Design review of a minibinder against an alginate export domain-containing protein

The site on this gammaproteobacterial alginate export domain-containing protein is built mostly of strands, with acidic, basic and hydrophobic side chains close together. A binder has to cover that mixed surface while compensating for the water it strips from each charged group. All structures and binding outcomes here are computational predictions, with no experimental measurement behind them.

Target sequence: MSAYGFINTALQAGFIFTHFENRHEIDIDLLYQPGQNNRPDSGRYDLSWQYRLLPDQRPDWGIVAETFAVMEFNGRWQQGKTVTQQITVGLQWIHPKLVIEGGIVQDINRNHDWSYLLSTRFHF

Starting 68-residue binder: ERDMSIYIRLVIRNGDDPVLILVLFFDDTDLRQLQQVLDELEAELGDDDDGADVVNALRRDLRRQRRR

In round 1, the R64I variant is predicted to perform better than the starting design, and it becomes the running best. The start has no reliable placement on the target, whereas the variant sets I64, in the binder's second helix, against target Q92, I94 and V99. A branched hydrocarbon probably suits this largely nonpolar patch better than a charged arginine.

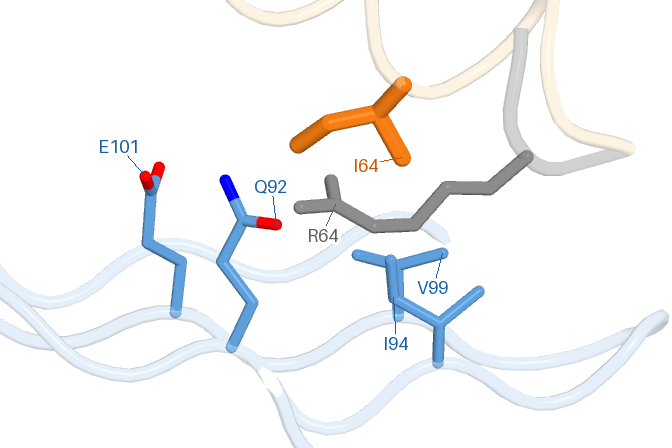
R64I near target Q92, I94 and V99, with the old binder overlaid on the new pose, the old side chain gray, the new one orange and target residues blue. Dashes in these pictures mark polar contacts in a single prediction; some don't hold up in repeat predictions, and the text doesn't count them.

Round 2, R9M+E44Y+D53Y+R67L, brings a decline in predicted affinity and is not kept. The swaps remove the charges that pair binder R9, E44 and R67 with target E101, R39 and E25, respectively, and the pose becomes uncertain. Lost salt bridges are a plausible cause, though no swap is isolated.

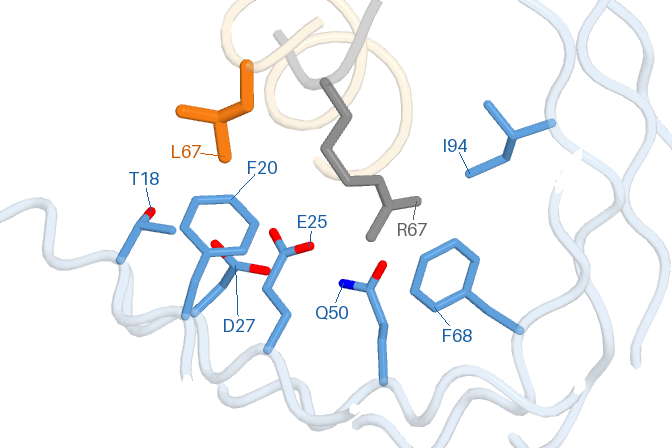
R67L near target F20, E25 and Q50.

Round 3 puts I6L+N14D+R67F in the binder, likely making it far poorer than the running best. Before, binder I6 and N14 pair through their backbones with target F122 and W114, while binder R67 bridges to E25 and hydrogen-bonds to Q50 and Q92. Phenylalanine cannot replace those polar bonds, but the variant has no dependable pose in which to trace the loss.

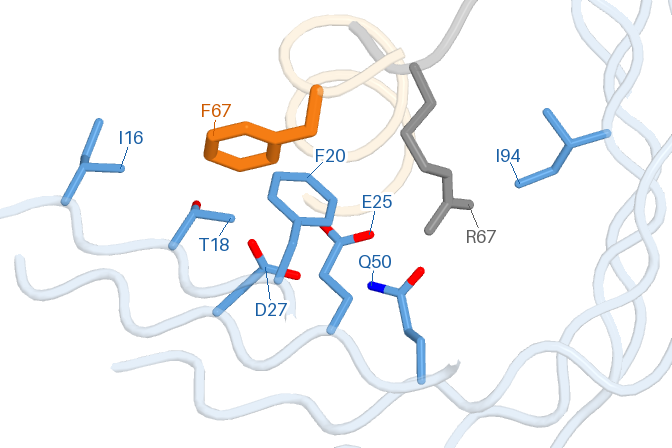
R67F near target F20, E25 and Q50.

Round 4 examines I12V+D53I+R67K. Predicted binding is about unchanged, so the running best stays. Binder V12 keeps the first strand's backbone bond to target Y116, and position 53 still only grazes target Q86. Binder K67 holds target F20 and E25, but loses Q50 and Q92 and approaches the positive target R58. The pose also shifts, and gains elsewhere may balance the losses.

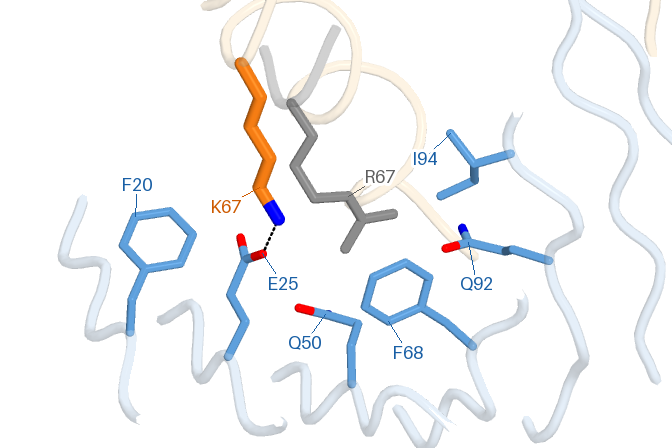
R67K near target F20, E25, Q50 and Q92.

In round 5, R67K alone is predicted to perform far worse than the running best. No convincing pose remains although the charge is conserved, which suggests that arginine's broad, hydrogen-bonding guanidinium group matters here. By inference, I12V, D53I or both offset this cost in round 4.

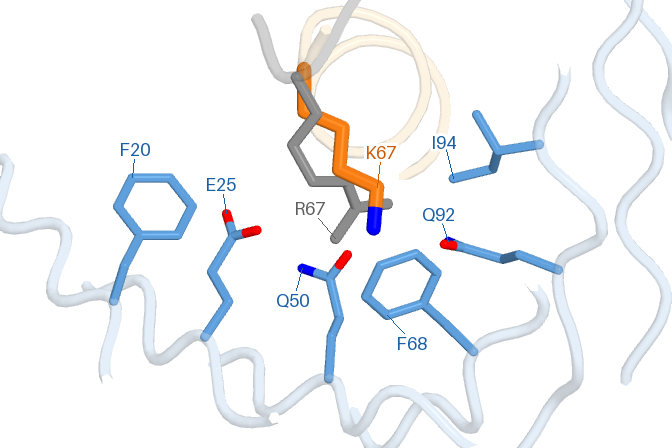
R67K overlaid on the earlier design's pose, near target F20, E25, Q50 and Q92.

Round 6, S5V+R9N+D53I, improves predicted affinity and is carried forward. In the binder's first strand, V5 rests on target H123 without serine's hydrogen bond to R121, and N9 trades the salt bridge with target E101 for a hydrogen bond to S119. In the second helix, I53 packs against target V105 and L117, where aspartate only skimmed Q86. That nonpolar contact is an appealing explanation, but binder R13 also gains salt bridges to target D107 and D113, and the credit belongs to the set.

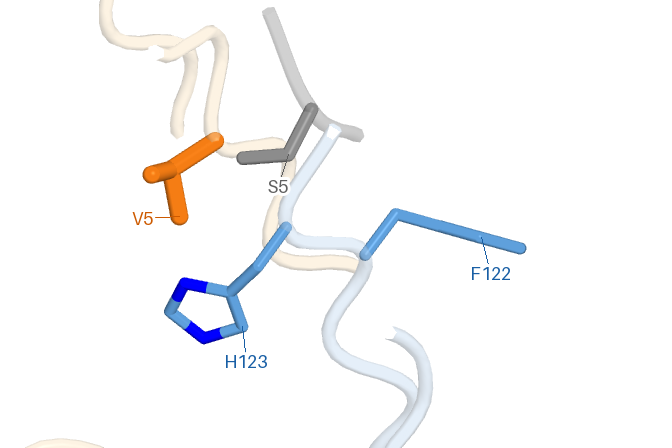
S5V near target F122 and H123, with the old binder overlaid on the new pose.

With V11I+R13L+D47E, round 7 likely gives a far poorer binder than the running best. Binder position 11 stays marginal, L13 cannot form arginine's bridges to target D107 and D113, and loop residue E47 keeps a backbone bond to target R110 but not the salt bridge. Lost charge pairing probably contributes.

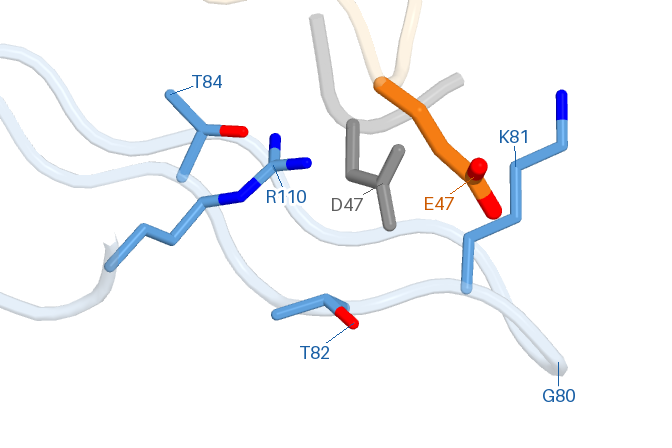
D47E near target K81, T82 and R110.

Round 8 examines L45Y, which leaves modelled binding essentially unaffected and is not kept. Leucine in the binder's first helix leans on target R76, while tyrosine finds no lasting partner. That contact may be dispensable, or offset by gains such as a bridge from binder D47 to target K81.

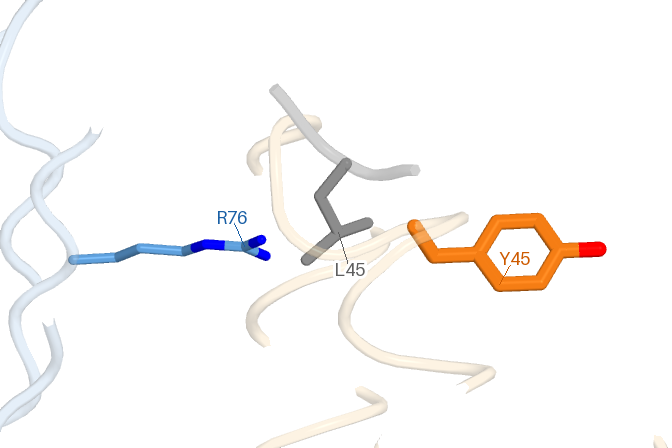
L45Y near target R76.

In round 9, the L45A+A52P+R60W variant is predicted to perform far worse than the running best, and it cannot be placed reliably. Tryptophan removes the charge with which binder R60 bridges target E72 and E101, proline may disturb the second helix, and alanine shortens the side chain that met target R76. Any of these could contribute.

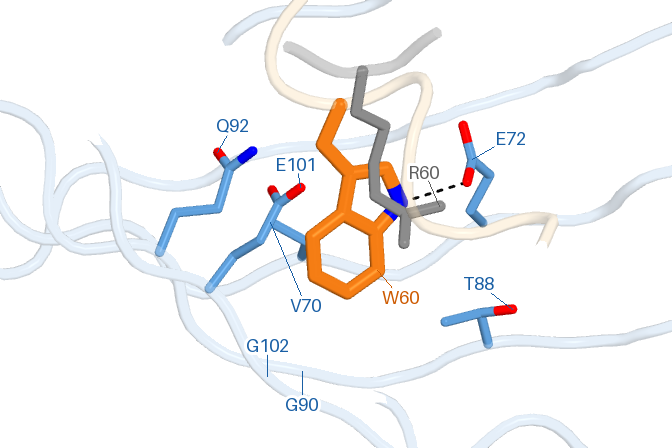
R60W near target V70, E72 and E101.

Round 10, I12V+A43Y+D50T+D61N, brings a large improvement in predicted affinity and becomes the running best. Binder Y43, in the first helix, keeps alanine's backbone bond to target Q78 and adds packing against Q33 and R39. Binder N61 settles against target R121, V12 retains its backbone bond to target Y116, and T50 has no stable contact. The aromatic ring's extra reach is a plausible contributor, though it is not tested alone.

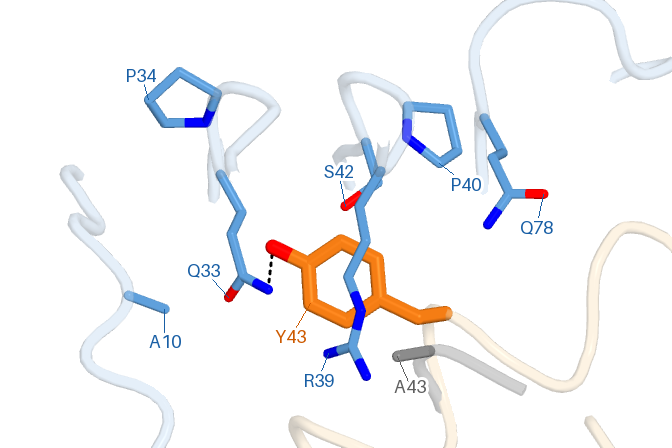
A43Y near target Q33, R39 and Q78.

Round 11 puts I8V in the binder, likely making it far poorer than the running best. Both side chains touch target F122, and the strand's backbone bond to T120 survives, so local contacts do not explain the size of the drop. Farther away, binder E42 loses backbone bonds to target R76 and Q78, perhaps reflecting altered seating.

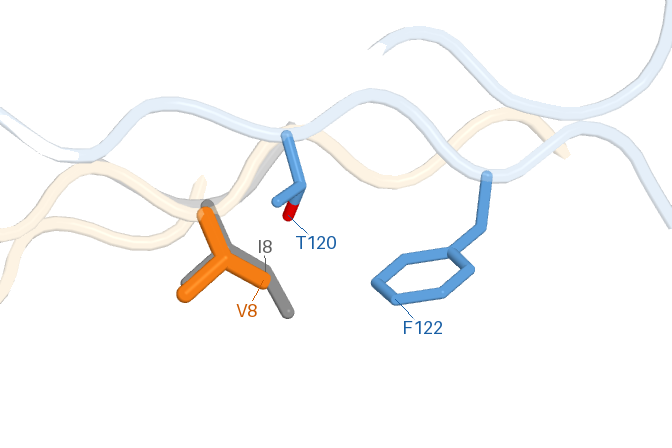
I8V near target T120 and F122.

Round 12 examines V5T+Y43E+N61D, which diminishes predicted binding and is dropped. Binder T5 gains a hydrogen bond to target H123, and binder E43 and D61 form salt bridges with target R39 and R121. However, the tyrosine packing disappears, as does binder E40's bridge to R39. New polar bonds apparently need not repay what they displace.

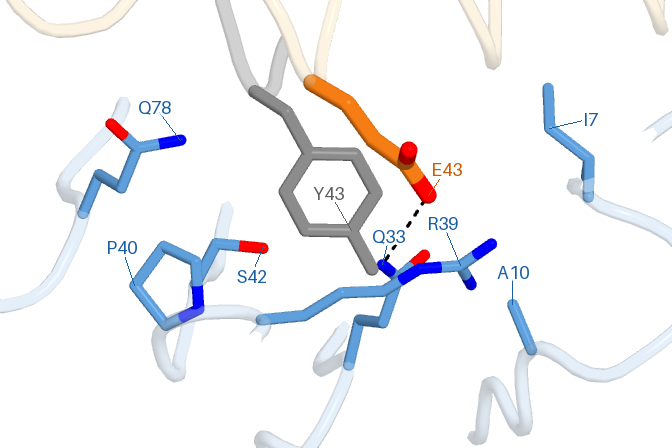
Y43E near target Q33, R39 and Q78.

In round 13, the R13Y+R63F+R67L variant is predicted to perform far worse than the running best. Binder R13 had paired with target D107, R63 with target D29 and E72, and R67 with target E25. Uncharged replacements leave these acids without their partners, which may be why no clear pose emerges.

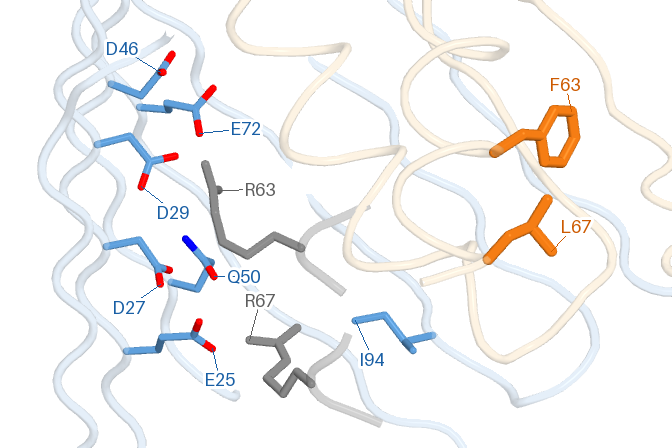
R63F+R67L overlaid on the earlier design's pose, near target E25, D27, D29 and E72.

Round 14, V11I+E42D+R63V+Q65N, brings a steep decline in predicted affinity. Binder I11 gains contact with target L117, but the other swaps shorten side chains that were engaged. Binder D42 keeps the bridge to target R76 while losing R44 and the backbone bonds, V63 gives up target D29 and E72, and N65 hardly reaches target R121. Reach may matter alongside charge.

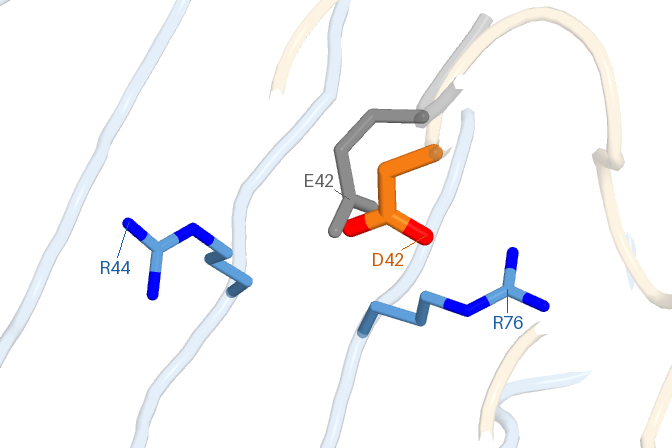
E42D near target R44 and R76.

With M4Y+I6V+D49E+I64K, round 15 likely gives a far poorer binder than the running best. The strand swaps preserve backbone pairing. Binder E49 loses the hydrogen bond to target N111 and lies near acidic D113 as well as D107. Binder K64 gains a bridge to target E25 but brings charge beside F68 and I94. Repulsion and the cost of burying a charge are both possible causes.

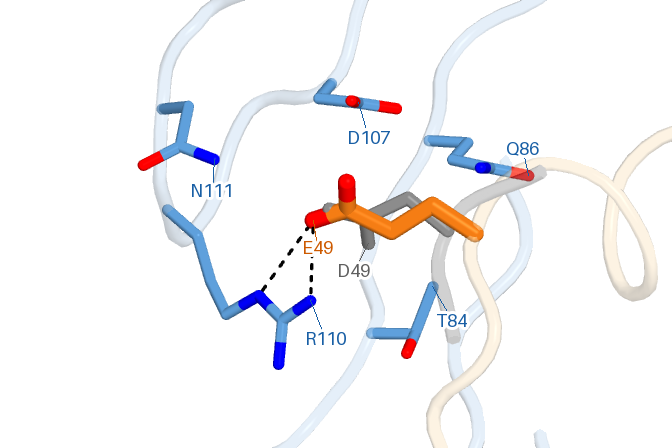
D49E near target Q86, D107, R110 and N111.

Round 16 examines Q36R+Y43E+E44R+A52M, which weakens predicted binding and is set aside. The new binder arginines make little or no contact, while M52 packs against target R76 and T84. Binder E43 bridges to target R39 but loses Q33 and Q78. As in round 12, this hints that tyrosine fits better, without isolating it.

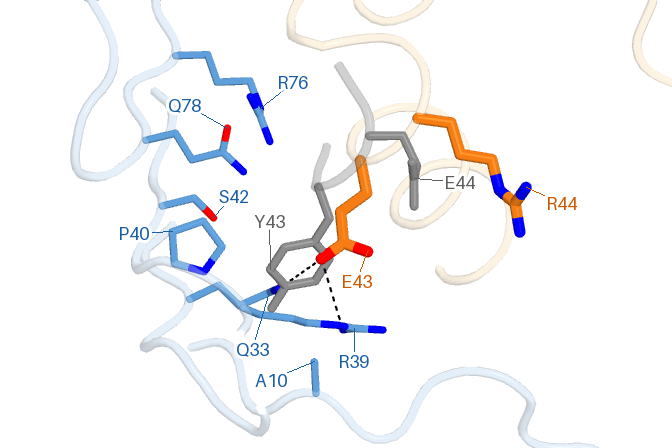
Y43E+E44R near target Q33, R39 and Q78.

In round 17, the L45I+D49E+V55A variant is predicted to perform far worse than the running best. Binder I45 only brushes target R76, A55 loses a faint contact with target R44, and E49 loses the bridge to target R110 while staying near acidic D107. These conservative swaps may together upset a close fit.

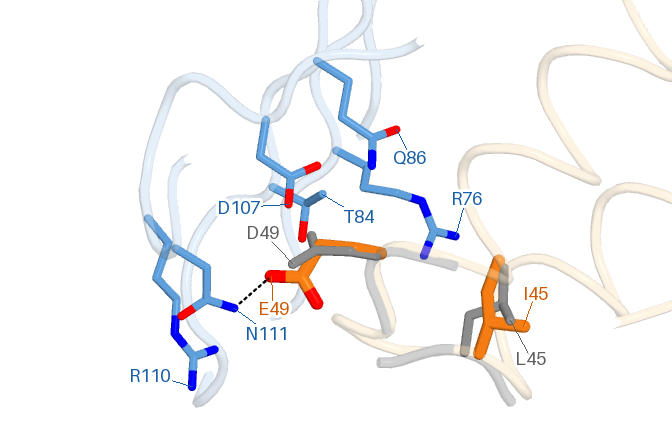
D49E+L45I near target R76, D107, R110 and N111.

The best design overall is the one from round 10, carrying S5V+R9N+I12V+A43Y+D50T+D53I+D61N+R64I. It is predicted to bind far better than the start, with a confidently modelled interface.

Final sequence: ERDMVIYINLVVRNGDDPVLILVLFFDDTDLRQLQQVLDELEYELGDDDTGAIVVNALRRNLRIQRRR

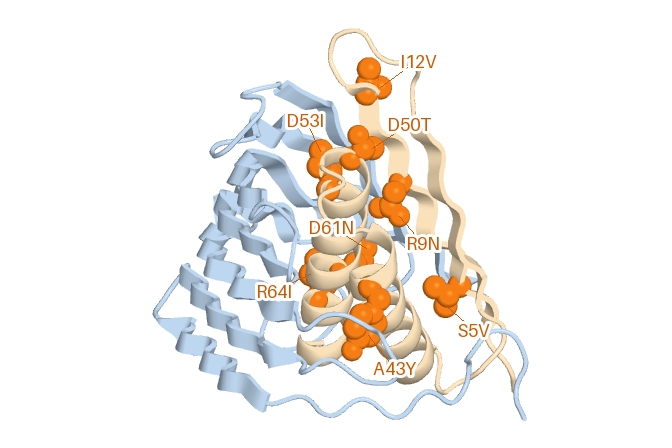
The whole final complex, with the target pale blue, the binder pale orange and side chains that differ from the start as orange spheres.

The predictions favor a binder whose first strand and adjoining loop, positions 4 to 14, pair backbone to backbone with target F124 through W114. Isoleucine is preferred to valine at binder position 8, and R13 supplies a partner for target D107. In the second helix, the favored pattern is nonpolar I53 against target V105 and L117, nonpolar I64 against target I94, and arginines at 60, 63 and 67 facing the target acids E101, E72, D29 and E25. Elsewhere, binder E42 meets target R44 and R76, Y43 lies against target Q33 and R39, and D47 and D49 meet target R110.

The predictions disfavor replacing those arginines with hydrophobic residues, placing charge at binder position 43 or 64, and assuming that a similar side chain is a safe one. Single swaps support the preferences at 8, 64 and 67, while the rest are inferred from grouped swaps and modelled contacts.